# Mutating a minibinder against a Methanocrinis HEAT repeat protein

A lone tryptophan marks one edge of the binding site on this HEAT repeat domain-containing protein from Methanocrinis. The rest of the mostly helical site mixes aliphatic side chains with acidic and basic ones. All structures and outcomes here were computed, not measured.

Target sequence, possibly one domain of the protein: MPSFIDEMNDTTAGLVLDLKYGPPEMRLDAAHALGETGDQRAVGPLIDALKDDDWMVREAIKDAVKKIRAEQLPARR

Starting 72-residue minibinder: PISSRRRREALREAESIAREIREHPSRYSPRAIDAATSALDKILSALEKGGPEEEIEEQFEIIEIALDAGRQ

Predicted complex (target, then binder):
């Protein structure tokens, strides 16, 4: 399934793994970094992670989703 | 602790969201529905225990973010 890998670049894929399996500090950093990438493919994994037990991680995830969404709506009328 | 008035409002909001998801599931990605459903369960559990209101309001925010981001 090489096309799936191409749709998720190495940086985004690595950050998604950190978001899913990392300790709290790593999940926090991954959420922020995913928001900075602007990569739409991160939205699904970020939504999955909104139930994180750590309040600071949840804040970072909410911010990341909002940031990616804002960058994807350039001509909203 | 949450007031009786806010508790009744939160229950109505939670029911409205649950109804939207049940009646119009194709409007949202499966991931968004799962996230919203999990948040609704947390809201209902917190309301049964009388708060804290801050946690309840955060879960409503999470629902809004998830359903907006997962809208199809």
């Amino acid at each position: 399934m090489p096309s799936f890998i191409d749709e998720m670049n190495d940086t985004t894929a690595g950050l998604v793994l950190d978001l899913k399996y990392g300790p709290p500090e790593m999940r926090l950093d991954a959420a922020h970094a995913l928001g900075e990438t602007g990569d739409q493919r991160a939205v699904g994994p970020l939504i999955d992670a909104l139930k994180d037990d750590d309040w600071m991680v949840r804040e970072a995830i909410k911010d990341a989703v909002k940031k990616i969404r804002a960058e994807q709506l350039p001509a909203r009328r | 602790p949450i007031s009786s008035r806010r508790r009744r409002e939160a229950l109505r909001e939670a029911e409205s969201i649950a109804r939207e998801i049940r009646e119009h599931p194709s409007r949202y990605s499966p991931r968004a529905i799962d996230a919203a459903t999990s948040a609704l369960d947390k809201i209902l559990s917190a309301l049964e225990k009388g708060g804290p209101e801050e946690e309840i309001e955060e879960q409503f925010e999470i629902i809004e973010i998830a359903l907006d981001a997962g809208r199809q």

The binder initially met the target through its second and third helices. Each trial mutated the current lead, beginning with the starting design, and was compared against it.

## Trial 1: Ala35His/Glu61Ala/Ile65Glu

Ala35His/Glu61Ala/Ile65Glu produced a large predicted loss. The variant could not be placed reliably on the target. In helix 2, Ala35 had grazed target Ile47. In helix 3, Glu61 had formed salt bridges with target Lys62 and Lys66, while Ile65 lay against those lysines and Val65. Removing both a charge and a hydrophobic side chain there may have been costly, but no mutation was isolated.

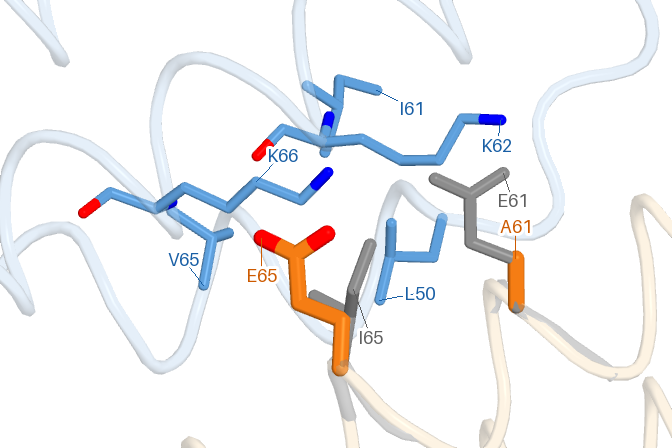
Ile65Glu and Glu61Ala are overlaid on the earlier pose near target Lys62, Val65 and Lys66, with old side chains gray, new ones orange and target residues blue. In every panel, a dashed line is a polar contact in that particular model; only those that persist from model to model count as bonds in the text.

## Trial 2: Ile62Asp

Ile62Asp came out far behind in the prediction. Binder Ile62, in helix 3, had rested against target Leu50, and the aspartate variant had no dependable binding mode. In this background, trading a hydrophobic contact for a charge apparently went uncompensated.

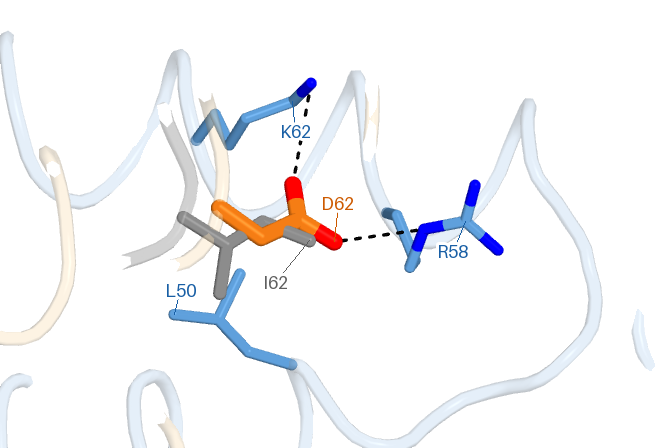
Ile62Asp is shown with target Leu50, Arg58 and Lys62.

## Trial 3: Ala69Phe

Ala69Phe was predicted to diminish binding sharply. The helix 3 alanine had touched target Ile47 and Arg69. The phenylalanine kept Arg69 and reached Val43 and Val65, but left Ile47, which binder Arg31 now contacted. Binder Asp68 also lost its hydrogen bond to the backbone of target Arg69. The ring may have disturbed a close fit that suited a methyl group.

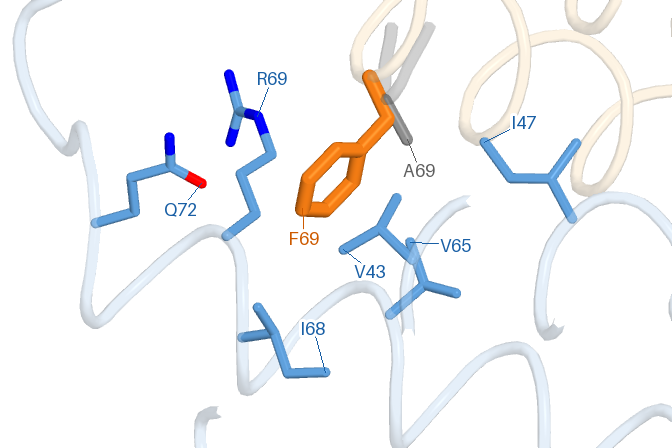
Ala69Phe is shown among target Val43, Ile47, Val65 and Arg69.

## Trial 4: Ile2Leu

Ile2Leu left the prediction essentially unchanged and was not kept. Neither side chain made lasting contact with the target from this loop near the binder's N-terminus.

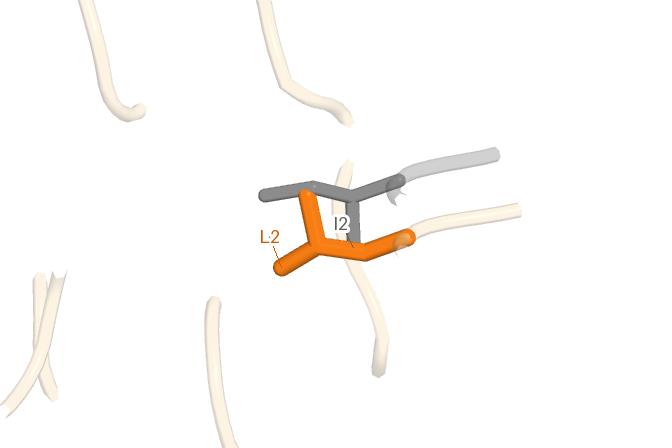
Ile2Leu is shown with no target residue close enough to draw.

## Trial 5: Ser38His

Ser38His gave a predicted gain and became the current lead. The helix 2 serine had only brushed target Lys51, whereas the histidine settled against it. The larger ring probably filled space along the lysine's long side chain.

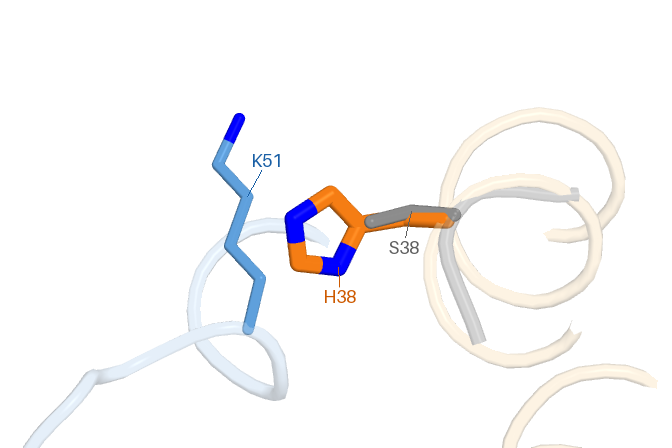
Ser38His is shown beside target Lys51.

## Trial 6: Arg31Met/Asp34Glu/Ala66Glu

Arg31Met/Asp34Glu/Ala66Glu underperformed badly in silico. No trustworthy complex emerged. In helix 2, Arg31 had lain against target Gly44 and formed a salt bridge with Asp48, while Asp34 skimmed Lys51. Ala66, in helix 3, had sat at the edge of target Ile47 and Leu50. A glutamate beside those hydrophobic residues is a plausible liability, though the other mutations may have contributed.

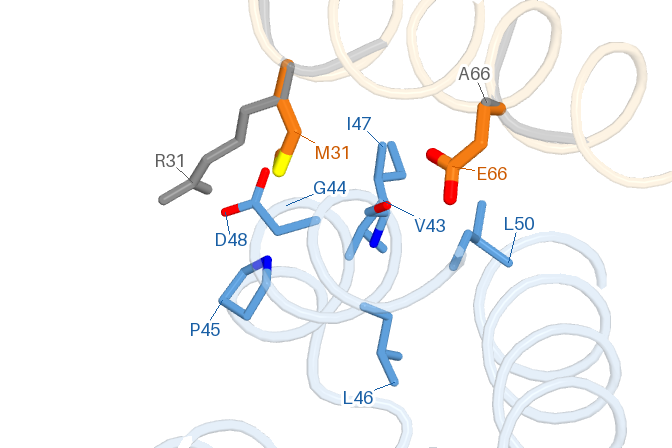
Arg31Met and Ala66Glu are overlaid on the earlier pose near target Gly44, Ile47, Asp48 and Leu50.

## Trial 7: Asp34Ser/Glu58Lys/Ala69Leu

Asp34Ser/Glu58Lys/Ala69Leu was expected to hurt greatly. Its position on the target was unresolved. Binder Glu58, in helix 3, had paired with target Arg58 and Lys62, so a lysine there may have been repelled. Leucine also added bulk where Ala69 had met target Ile47 and Arg69. Any effect of the serine near target Lys51 could not be separated out.

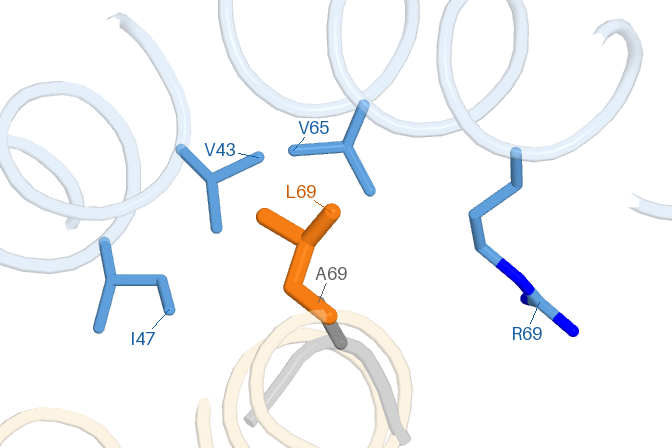
Ala69Leu is shown with target Val43, Ile47, Val65 and Arg69.

## Trial 8: Glu61Arg

Glu61Arg alone brought a steep predicted loss. The glutamate had bridged to target Lys62 and Lys66, and with arginine the model found no convincing arrangement. Attraction to these lysines apparently mattered more than any repulsion from nearby target Glu59.

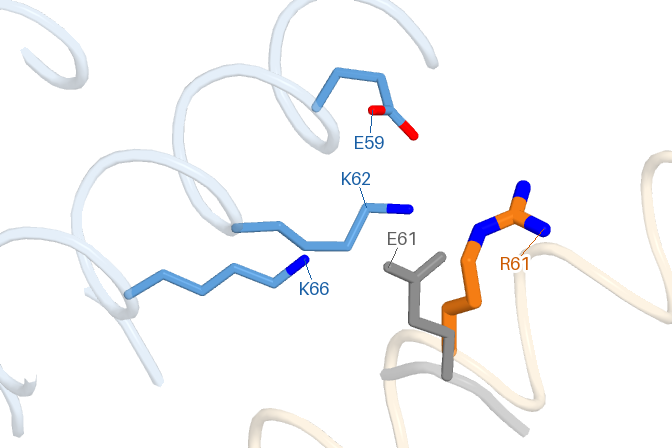
Glu61Arg is shown with target Glu59, Lys62 and Lys66.

## Trial 9: Glu58Asp/Ala66Leu/Asp68Asn

Glu58Asp/Ala66Leu/Asp68Asn fell well behind in the prediction. The docking was too uncertain to yield new contacts. All the mutations lay in helix 3: they shortened the acid facing target Arg58 and Lys62, added bulk beside Ile47 and Leu50, and neutralized the salt-bridge partner of Arg69. Crowding or the lost charge could each have been responsible.

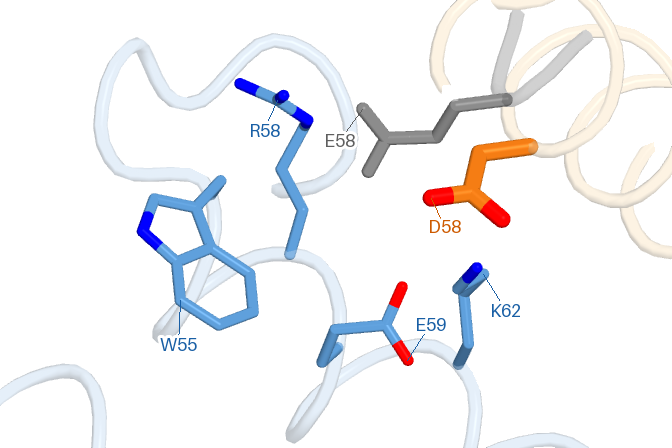
Glu58Asp is shown with target Trp55, Arg58, Glu59 and Lys62.

## Trial 10: Arg31Phe/Asp34Ser/Ile65Thr

Arg31Phe/Asp34Ser/Ile65Thr was predicted to diminish binding. Binder Phe31 lay across target Gly44, Ile47 and Asp48 without the former salt bridge, and Ser34 hydrogen-bonded to target Lys51. Binder Thr65 touched target Leu50 and Val65 but no longer reached Lys62 or Lys66. Elsewhere, binder Ala35 closed in on target Ile47, while Ala69 left target Arg69. Reduced coverage of the lysines may have outweighed the new contacts.

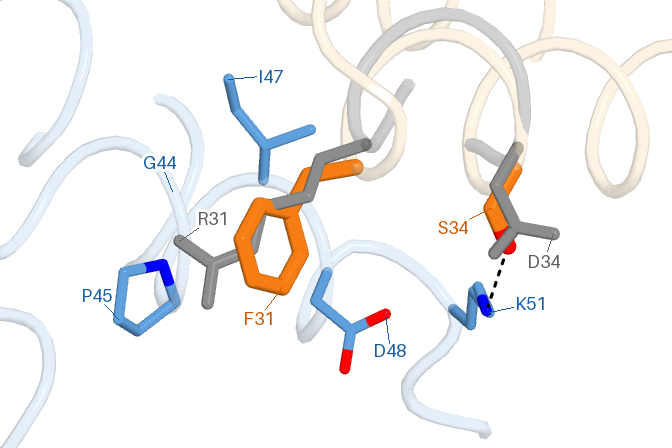
Arg31Phe and Asp34Ser are shown with target Gly44, Ile47, Asp48 and Lys51.

## Trial 11: Arg31Asn/Ile65Asp/Ala66Trp

Arg31Asn/Ile65Asp/Ala66Trp led to a heavy predicted loss. No credible bound structure was obtained. The mutations removed the salt-bridge partner of target Asp48, put an acid where isoleucine had covered target Val65, and introduced a large ring beside target Ile47 and Leu50. The latter two seem poor chemical fits, but neither was tested alone.

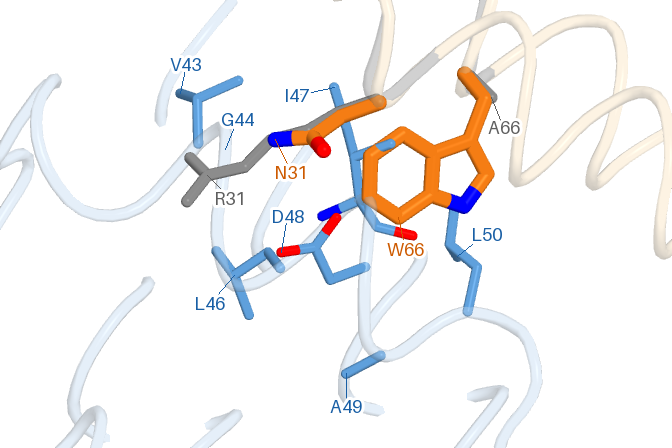
Arg31Asn and Ala66Trp are overlaid on the earlier pose near target Gly44, Ile47, Asp48 and Leu50.

## Trial 12: Asp34Ser/Glu58Asp/Gln59Arg

Asp34Ser/Glu58Asp/Gln59Arg outperformed the current lead in silico and replaced it. Binder Ser34 turned a glancing contact with target Lys51 into a hydrogen bond. Binder Asp58 retained the salt bridges to target Arg58 and Lys62, although it no longer lay snugly against the arginine. Binder Arg59, in helix 3, now rested against target Arg58 despite their like charges, where glutamine had scarcely reached it.

The credit could not be divided. However, Asp34Ser and Glu58Asp had both appeared in losing combinations, so those losses had not ruled them out.

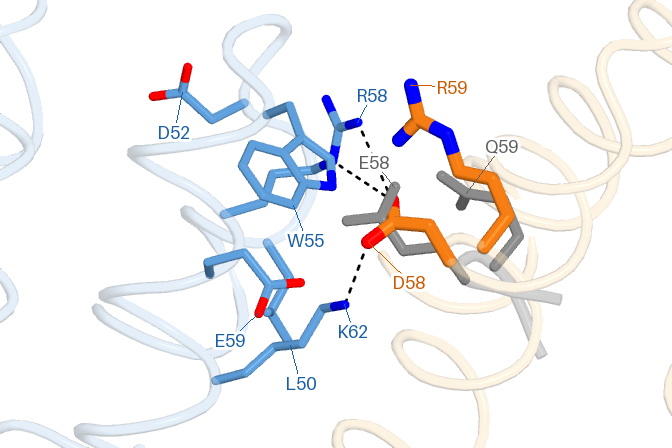
Glu58Asp and Gln59Arg are shown with target Trp55, Arg58, Glu59 and Lys62.

## Trial 13: Asp68Glu

Asp68Glu made no real difference to predicted binding and was dropped. The aspartate's salt bridge with target Arg69 gave way to a faint contact, suggesting that this pair contributed little in the current lead.

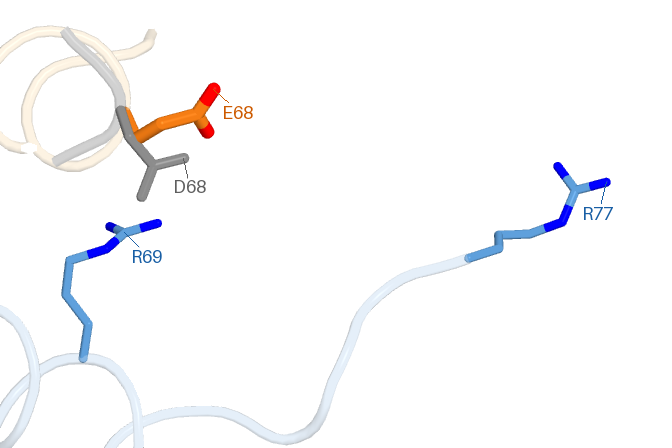
Asp68Glu is shown with target Arg69 and Arg77.

## Trial 14: Arg31Tyr/Ile65Ser/Asp68Glu

Arg31Tyr/Ile65Ser/Asp68Glu was expected to hurt severely. The model did not settle on a reliable interface. Because Asp68Glu had been neutral alone, suspicion fell on the other mutations. Tyrosine could not form a salt bridge with target Asp48, and serine offered little surface to target Lys62, Val65 and Lys66.

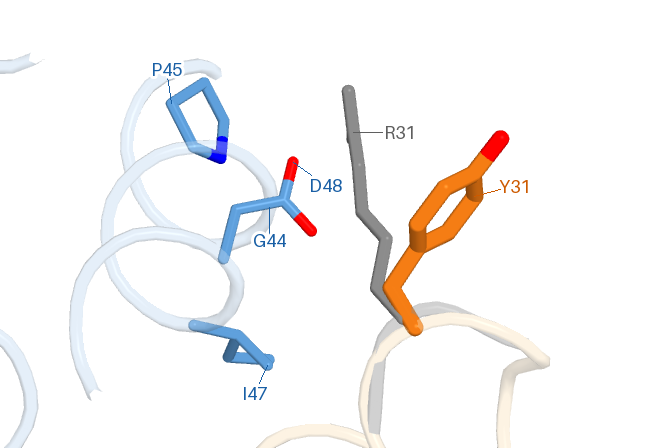
Arg31Tyr is overlaid on the earlier pose near target Gly44, Ile47 and Asp48.

## Trial 15: Arg31Glu/Ile62Asp/Ile65Phe

Arg31Glu/Ile62Asp/Ile65Phe came out ahead in the prediction and was carried forward. Binder Glu31 gave up the salt bridge with target Asp48 but lay against Gly44, Ile47 and Asp48. Binder Phe65 preserved the contacts with target Lys62, Val65 and Lys66. Binder Ile62 had by now been touching target Leu50, Arg58 and Lys62. Its aspartate replacement left Leu50 and took over the salt bridges to the two basic residues from binder Asp58.

Elsewhere, binder His38 gained a hydrogen bond to the backbone of target Lys51, and binder Lys42 and Arg59 both paired with target Asp53. Ile62Asp had been a large predicted loss in the starting design, so its effect appeared to depend on its neighbors. The phenylalanine may have made up for the lost hydrophobic surface, though no variant isolated this.

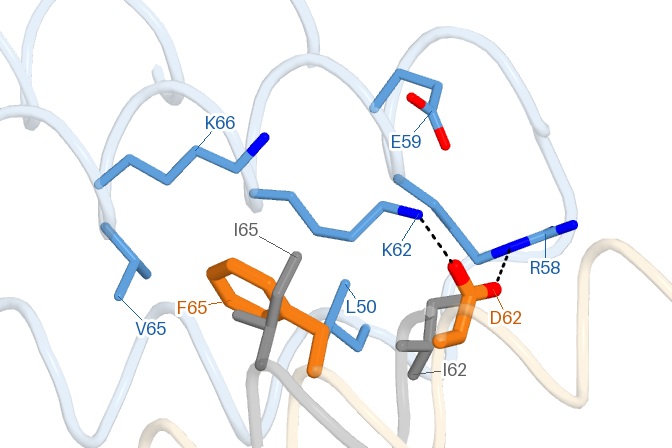
Ile65Phe and Ile62Asp are shown with target Leu50, Arg58, Lys62, Val65 and Lys66.

## Trial 16: Ala35Trp

Ala35Trp caused a major predicted loss. The alanine had come to sit directly against target Ile47, and the tryptophan variant could not be docked with any certainty. There was probably no room for an indole ring.

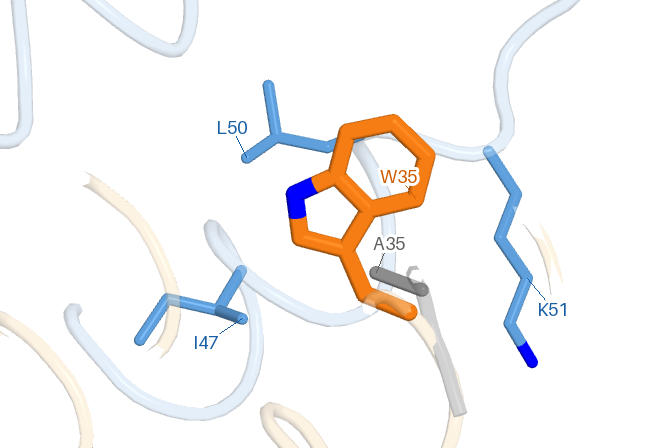
Ala35Trp is shown with target Ile47, Leu50 and Lys51.

## The final design

The best design came from trial 15 and carried Arg31Glu/Asp34Ser/Ser38His/Glu58Asp/Gln59Arg/Ile62Asp/Ile65Phe. It far outperformed the start in silico, with a confidently modelled interface in which binder Asp58 leaned against and hydrogen-bonded to target Trp55.

Final sequence: PISSRRRREALREAESIAREIREHPSRYSPEAISAATHALDKILSALEKGGPEEEIEDRFEDIEFALDAGRQ

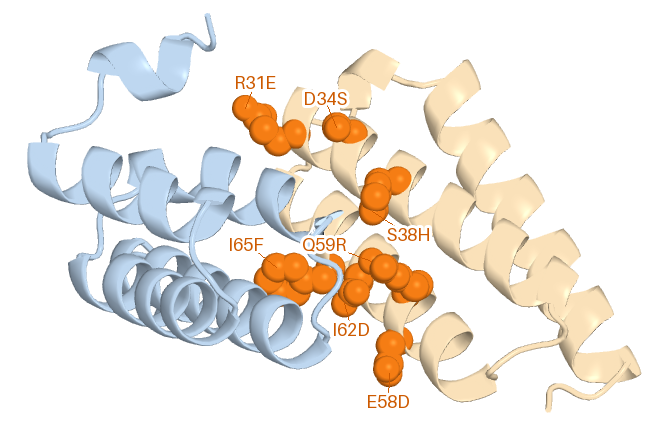
The final complex is shown with the target pale blue, the binder pale orange and side chains that differ from the start as orange spheres.

## What this target wants

The predictions favored small binder residues around target Ile47. Alanine suited positions 35 and 69, where single aromatic substitutions lost heavily. Every replacement of binder Ala66 also lost, though always in combination.

Over target Lys62, Val65 and Lys66, the models preferred a sizeable hydrophobic residue at binder position 65, either isoleucine or phenylalanine. Target Arg58 and Lys62 were best met by an acid, supplied from binder position 58 or, in the final context, 62.

Target Lys51 was well served by binder His38, the only gain traced to a single mutation, with Ser34 adding a hydrogen bond. Binder Lys42 and Arg59 supplied positive charge to target Asp53. The salt bridges from binder positions 31 and 68 appeared dispensable in the later designs.

The predictions argued against bulk beside target Ile47, small polar or acidic residues at binder position 65, and positive charge at binder positions 58 and 61. They also disfavored giving up the hydrophobic side chain at binder position 62 without accompanying changes.